# Substitutions in an antibody Fv against a Gemella peptidase M20 family protein

The target is a peptidase M20 dimerisation domain-containing protein from Gemella. The sequence used here may represent a single domain of it.

Target sequence: MHTYLVNIFGKGGHGAEPHEAIDTTVITGEFVRKTAKYKNIEIISVKSGAAFNVISGKAEINLKTDNLEQLKSILASLLIYYGEQTRFEIIDI

Starting antibody Fv: VH: QVQLVQSGAEVKKPGASVKVSCKAFGYTSTFYFMHWVRQAPGQGLEWVGWIFIKYGYKNYAQKFQGRVTMTRDTSISTAYMELSRLRSDDTAVYYCARLPPRDPDLGIWGQGTMVTVSS VL: DIQMTQSPSSVSASVGDRVTIACRASESVRNKLNWYQQRPGKAPQLLIYAASSLHSGVPSRFSGSGSGTDFTLTINSLQPEDFATYYCQQSDYDQLTFGGGTKLEIK

Predicted structure:
Amino acid sequence: MHTYLVNIFGKGGHGAEPHEAIDTTVITGEFVRKTAKYKNIEIISVKSGAAFNVISGKAEINLKTDNLEQLKSILASLLIYYGEQTRFEIIDI
Amino acid sequence: QVQLVQSGAEVKKPGASVKVSCKAFGYTSTFYFMHWVRQAPGQGLEWVGWIFIKYGYKNYAQKFQGRVTMTRDTSISTAYMELSRLRSDDTAVYYCARLPPRDPDLGIWGQGTMVTVSS
Amino acid sequence: DIQMTQSPSSVSASVGDRVTIACRASESVRNKLNWYQQRPGKAPQLLIYAASSLHSGVPSRFSGSGSGTDFTLTINSLQPEDFATYYCQQSDYDQLTFGGGTKLEIK
């Protein structure tokens, strides 16, 4: 299995205007749920949220998997729901 | 307004390949999946896979791994599904579709392309 | 993969009847369950998404319910145009799967 850093980019913002933001903490929670059924995906750590009262615009997920194409399809399926202001990148580490 | 128009019917021999096209009209974004779904005569719907139009990422049903290739050309708003090593049980109507959860393009289907594989 | 089991495989009914069609998933798909109608010779059409949300333009005699593994499509006061085949489909997992279909026939 390879270790990857997954970066997820949304649109952060102040808590007073949550409707204009794409919260990567929410996206990260959904990612963890979607991957929980896959025995070949092991979440090592997650980091989302920059400060109190700030909606996160970036998440960092360290994970192990042996199927990079599956990981891409899971991420694509997740981000399509939030629209084209979201993107991801996967770094082999 | 928004519609998907597919290429015409095809007749193929076993062992050949077929490439079906699906042209999207009324779309302003590439941030969507094009799904392919087939239906053999008298049978139910069977998901073949999707291609993410913007990035070209693909997800194929396990049954079709190694035989299906999905591509797209964003310059002409067209998606393609190619199925190789055809056999008689690949005879079906092949649909391209936008499936949930997206509005306003939710549930948009092409007219279908009949592919007949006969020996 | 998630297996989607529809029941019954066919049903005979009269105009004005109420019909229910069941769909069972082998694992929870939360509310990510869609219903399609297919009239003979036509492409499928979306009826219901997210288990219970009616797609634009679909008559209110159609309704969906359920969550998790058990889902129901209900058609109140059947009309002649409702005689078709109905499919459920889950979209919670990356391997999308359809049910086997339920053919609704005139009695």

The site is largely helical. Target Ala76, Leu79, Ile80 and Tyr81 form a hydrophobic patch facing the heavy chain, while Glu30, Arg33, Lys34 and Lys37 form a mostly positive stretch facing the light chain. Numbering is sequential along each chain and follows no antibody scheme.

All structures and binding outcomes here are computed predictions, not assay measurements. Each mutant is made from the working design, the best so far, and compared with it.

## Heavy-chain Tyr55Asn

Tyr55, in CDR-H2, only brushes target Thr86 and Arg87. With asparagine in its place, predicted binding is greatly reduced.

The mutant cannot be placed on the target with confidence. Such light contacts do not explain so large a loss, though the ring may help shape the loop. Tyrosine stays.

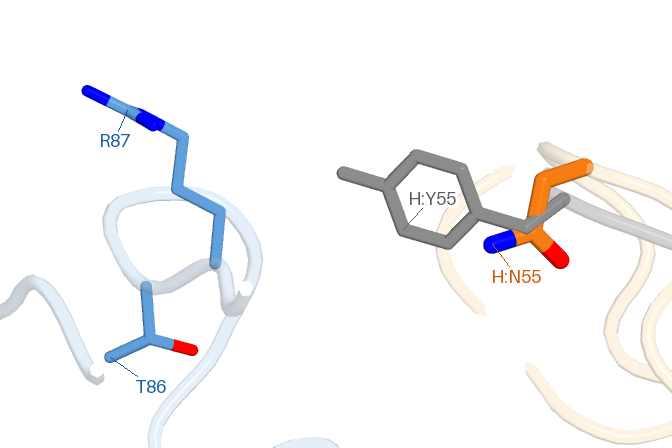
Heavy-chain Tyr55Asn is overlaid on the earlier design's pose, with the old side chain gray, the new one orange, and target Thr86 and Arg87 blue. These views use one predicted model apiece and draw its polar contacts as dashes; the text goes by what most predictions agree on, which may be fewer bonds.

## Light-chain Asp92Leu

Asp92, in CDR-L3, forms a salt bridge with target Arg33 and a backbone hydrogen bond to Lys34. Leucine sharply reduces predicted binding.

No reliable pose emerges. Leucine is similarly branched but uncharged, so the likely cost is the lost pairing with this positive stretch. Aspartate is retained.

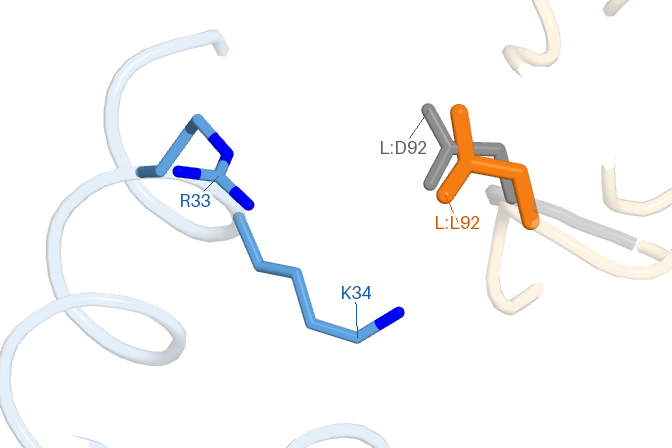
Light-chain Asp92Leu is shown with target Arg33 and Lys34.

## Light-chain Tyr93Val

Next along CDR-L3, Tyr93 rests against target Lys37. Predicted binding is reduced when it becomes valine, so the working design keeps tyrosine.

The mutant's contacts are uncertain. An aromatic ring can lie along lysine's long side chain, and valine is probably too short to do so.

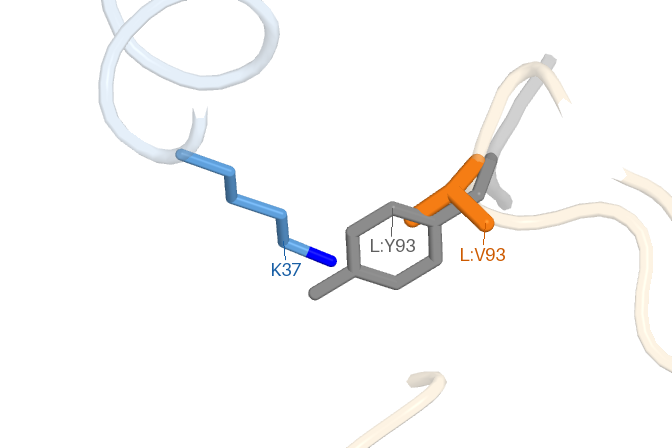
Light-chain Tyr93Val appears beside target Lys37.

## Heavy-chain Tyr32Phe

Tyr32, in CDR-H1, grazes target Ile80. Changing it to phenylalanine, which removes only the hydroxyl, improves predicted binding, and the substitution enters the working design.

Phe32 meets target Ile80 just as lightly, so the contacts leave the gain unexplained.

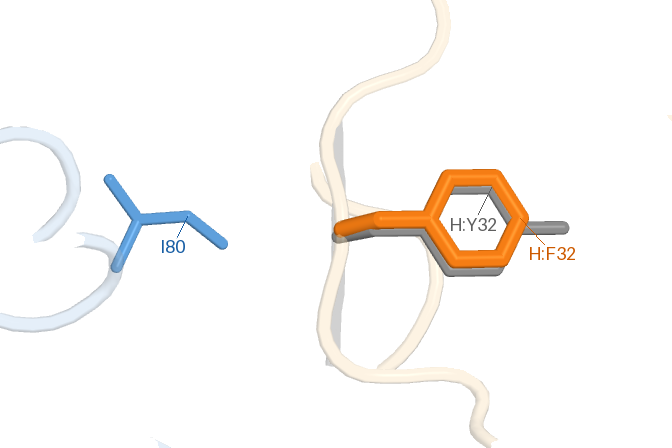
Heavy-chain Tyr32Phe is shown near target Ile80.

## Light-chain Asp94Leu

Asp94, in CDR-L3, makes glancing contact with target Tyr38, Ser73, Ile74 and Ser77. Predicted binding improves with leucine, which is carried forward.

Leu94 settles against target Ser73 and Ile74, and heavy-chain Lys58 gains a backbone hydrogen bond to target Ser73. Unlike light-chain Asp92, this aspartate has no salt bridge to lose, so the substitution probably trades an unpaired charge for useful nonpolar contact.

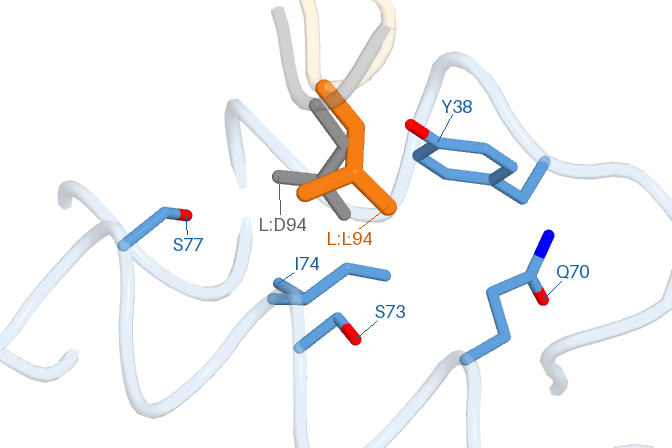
Light-chain Asp94Leu sits among target Tyr38, Gln70, Ser73, Ile74 and Ser77.

## Heavy-chain Phe32Tyr

Phe32 skims target Ile80, and this substitution restores its hydroxyl, now with light-chain Leu94 present. Predicted binding is essentially unchanged, and Phe32 stays.

Tyrosine makes the same marginal contact. The earlier advantage of phenylalanine may depend on the rest of the design or reflect variation between predictions.

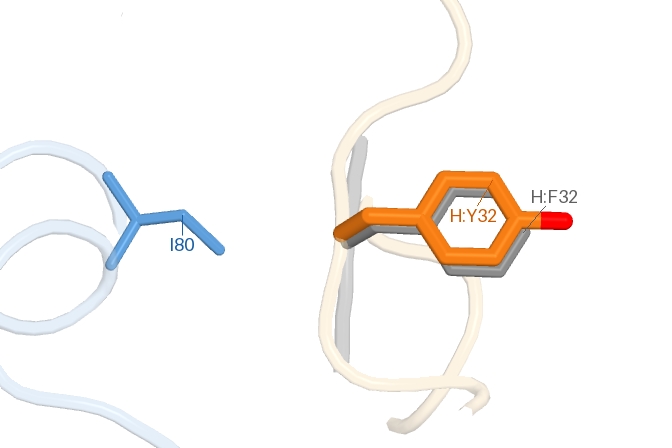
Heavy-chain Phe32Tyr is drawn with target Ile80.

## Heavy-chain Phe31His

Phe31, in CDR-H1, lies against target Leu79, Ile80, Gly83 and Glu84. Histidine here greatly reduces predicted binding and is not kept.

The modelled complex is too uncertain to read. Histidine is aromatic but smaller and more polar, and likely covers the target's leucine and isoleucine poorly.

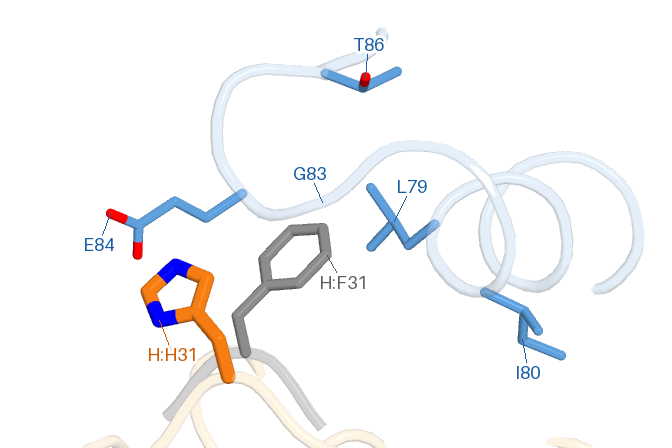
Heavy-chain Phe31His is shown with target Leu79, Ile80, Gly83, Glu84 and Thr86.

## Heavy-chain Phe52Leu

Phe52, in CDR-H2, covers target Ala76 and Ile80. The leucine mutant has much reduced predicted binding, so phenylalanine remains.

Leu52 only grazes target Ala76 and Leu79 and loses Ile80. Heavy-chain Tyr57 gains contact with target Ala76, while light-chain Asp92 comes near the like-charged target Glu30. Hydrophobicity alone seems insufficient without the ring's reach and flat face.

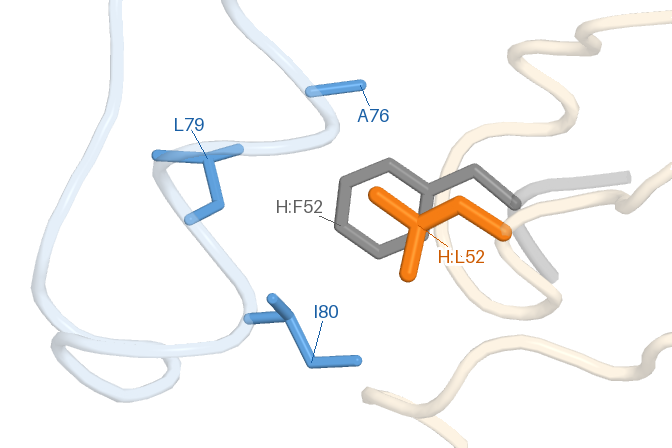
Heavy-chain Phe52Leu faces target Ala76, Leu79 and Ile80.

## Heavy-chain Tyr57Asp

Tyr57, also in CDR-H2, leans on target Lys72 and Phe88. Aspartate strongly reduces predicted binding and is set aside.

No dependable pose is found. An acid could in principle pair with the lysine, but that apparently cannot replace the ring's broad contact.

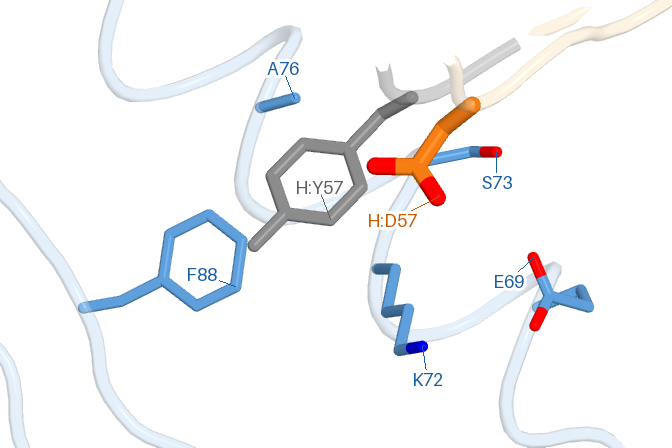
Heavy-chain Tyr57Asp appears with target Glu69, Lys72, Ser73, Ala76 and Phe88.

## Heavy-chain Phe33Leu

Phe33, in CDR-H1, contacts target Ala76, Ser77 and Ile80. Leucine leaves predicted binding about unchanged, and the working design keeps phenylalanine.

Leu33 retains target Ile80, and heavy-chain Tyr57 picks up target Ala76. Keeping the isoleucine covered may be why leucine is tolerated here but not at heavy-chain position 52.

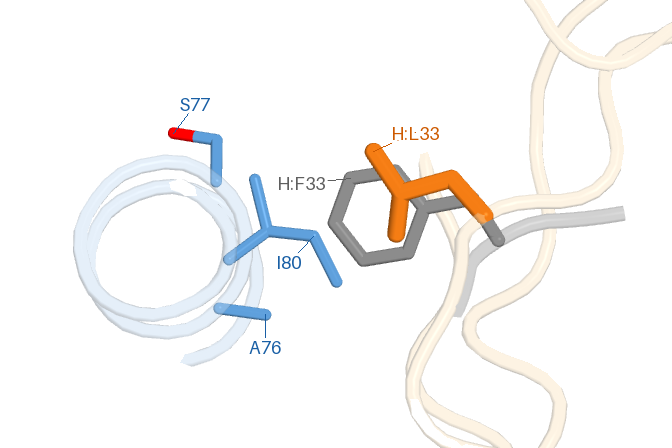
Heavy-chain Phe33Leu is shown against target Ala76, Ser77 and Ile80.

## Heavy-chain Phe52Asp

This mutant replaces the Phe52 ring over target Ala76 and Ile80 with a short acid. Predicted binding is greatly reduced, and Phe52 stays.

Asp52 makes only faint contact with target Ala76. Both leucine and aspartate lose target Ile80, suggesting lost coverage as the shared cause, perhaps compounded here by a charge facing nonpolar surface.

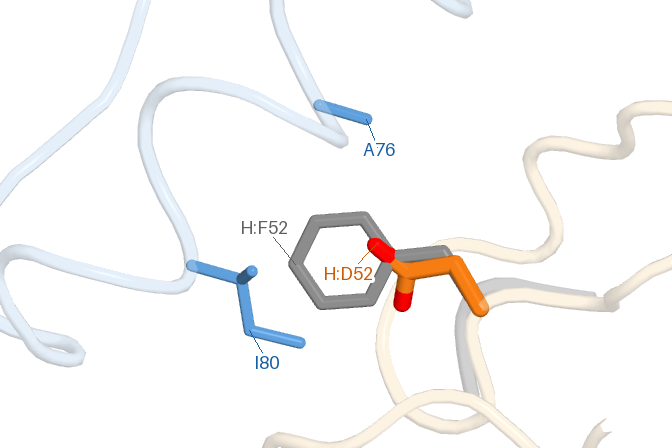
Heavy-chain Phe52Asp is drawn beside target Ala76.

## Heavy-chain Pro101Val

In the working design, Pro101 of CDR-H3 sits against target Ile80 and Tyr81. Valine improves predicted binding and is adopted.

Val101 touches the same residues. Elsewhere, heavy-chain Phe52 gains target Leu79 and heavy-chain Tyr57 gains target Ala76, although light-chain Asp92 nears target Glu30. Releasing proline's backbone constraint may let the heavy chain seat more closely.

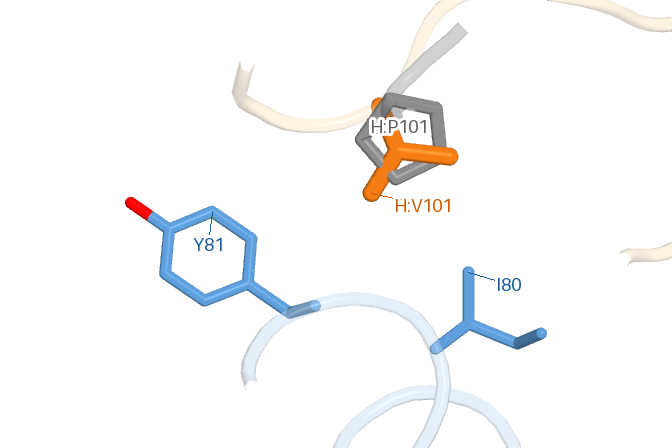
Heavy-chain Pro101Val is shown with target Ile80 and Tyr81.

## Light-chain Ser91His

Ser91, in CDR-L3, has no consistent contact with the target. Predicted binding is effectively unchanged with histidine, so serine remains.

His91 finds no lasting partner either, which probably explains why the added bulk matters little.

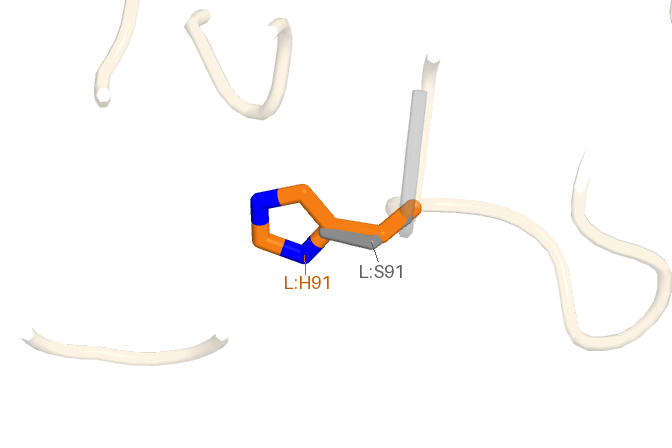
Light-chain Ser91His is shown with no target residue near enough to draw.

## Light-chain Leu94Ile

Leu94 nestles against target Ser73 and Ile74. Its isomer isoleucine leaves predicted binding roughly unchanged, and leucine is kept.

Ile94 holds the same contacts. Together with Asp94Leu, this suggests that nonpolar character matters more here than exact branching.

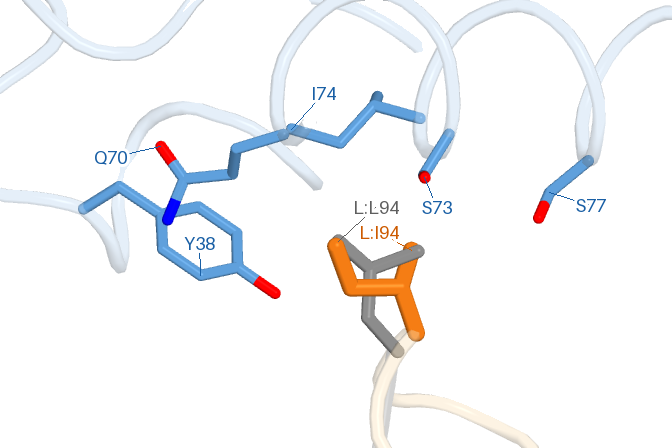
Light-chain Leu94Ile lies among target Tyr38, Gln70, Ser73, Ile74 and Ser77.

## Heavy-chain Phe31Tyr

This substitution adds a hydroxyl to the ring that meets target Leu79, Ile80, Gly83 and Glu84. Predicted binding is reduced, so Phe31 stays.

Tyr31 forms hydrogen bonds to target Thr86 and the Gly83 backbone but loses Leu79. Heavy-chain Phe52 also loses target Leu79, and heavy-chain Tyr57 loses target Ala76. The new bonds apparently do not repay the lost packing. As with histidine, a more polar ring seems to suit this position less well.

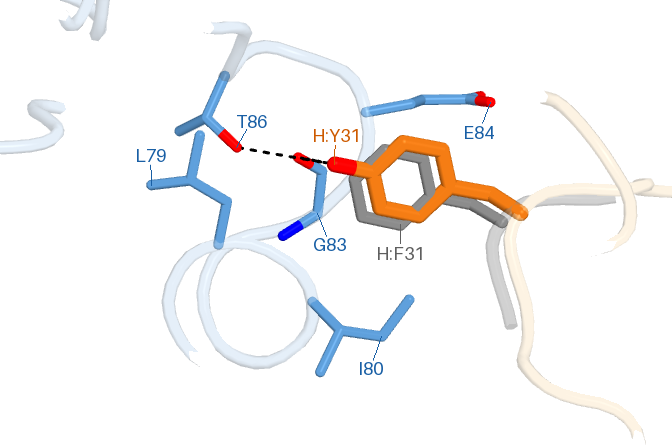
Heavy-chain Phe31Tyr appears with target Leu79, Ile80, Gly83, Glu84 and Thr86.

## Heavy-chain Tyr32Phe + heavy-chain Pro101Val + light-chain Asp94Leu

The best design of the series carries these three substitutions. Its predicted binding is greatly improved over the start, and its interface is modelled with moderate confidence.

Final sequence: VH: QVQLVQSGAEVKKPGASVKVSCKAFGYTSTFFFMHWVRQAPGQGLEWVGWIFIKYGYKNYAQKFQGRVTMTRDTSISTAYMELSRLRSDDTAVYYCARLPVRDPDLGIWGQGTMVTVSS VL: DIQMTQSPSSVSASVGDRVTIACRASESVRNKLNWYQQRPGKAPQLLIYAASSLHSGVPSRFSGSGSGTDFTLTINSLQPEDFATYYCQQSDYLQLTFGGGTKLEIK

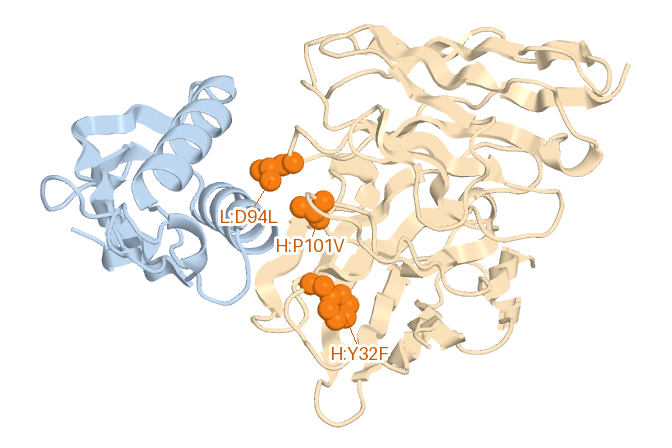
The whole final complex shows the target in pale blue, the binder in pale orange, and side chains that differ from the start as orange spheres.

## What this target wants from a binder

Over and around the hydrophobic patch, the predictions favor heavy-chain rings: phenylalanine at 31 and 52, and tyrosine at 57 and, despite its slight contact, at 55. Heavy-chain position 101 prefers valine to proline, 33 tolerates leucine, and the preference for phenylalanine at 32 is uncertain.

On the light chain, they favor aspartate at 92, which pairs with target Arg33 and Lys37 in the final model, tyrosine at 93 against target Lys37, and leucine or isoleucine at 94 beside target Ile74. Light-chain position 91 accepts either serine or histidine.

They argue against shrinking the rings at heavy-chain 52, 55 and 57 or light-chain 93, adding polarity at heavy-chain 31, removing the paired charge at light-chain 92, and leaving an unpaired acid at light-chain 94.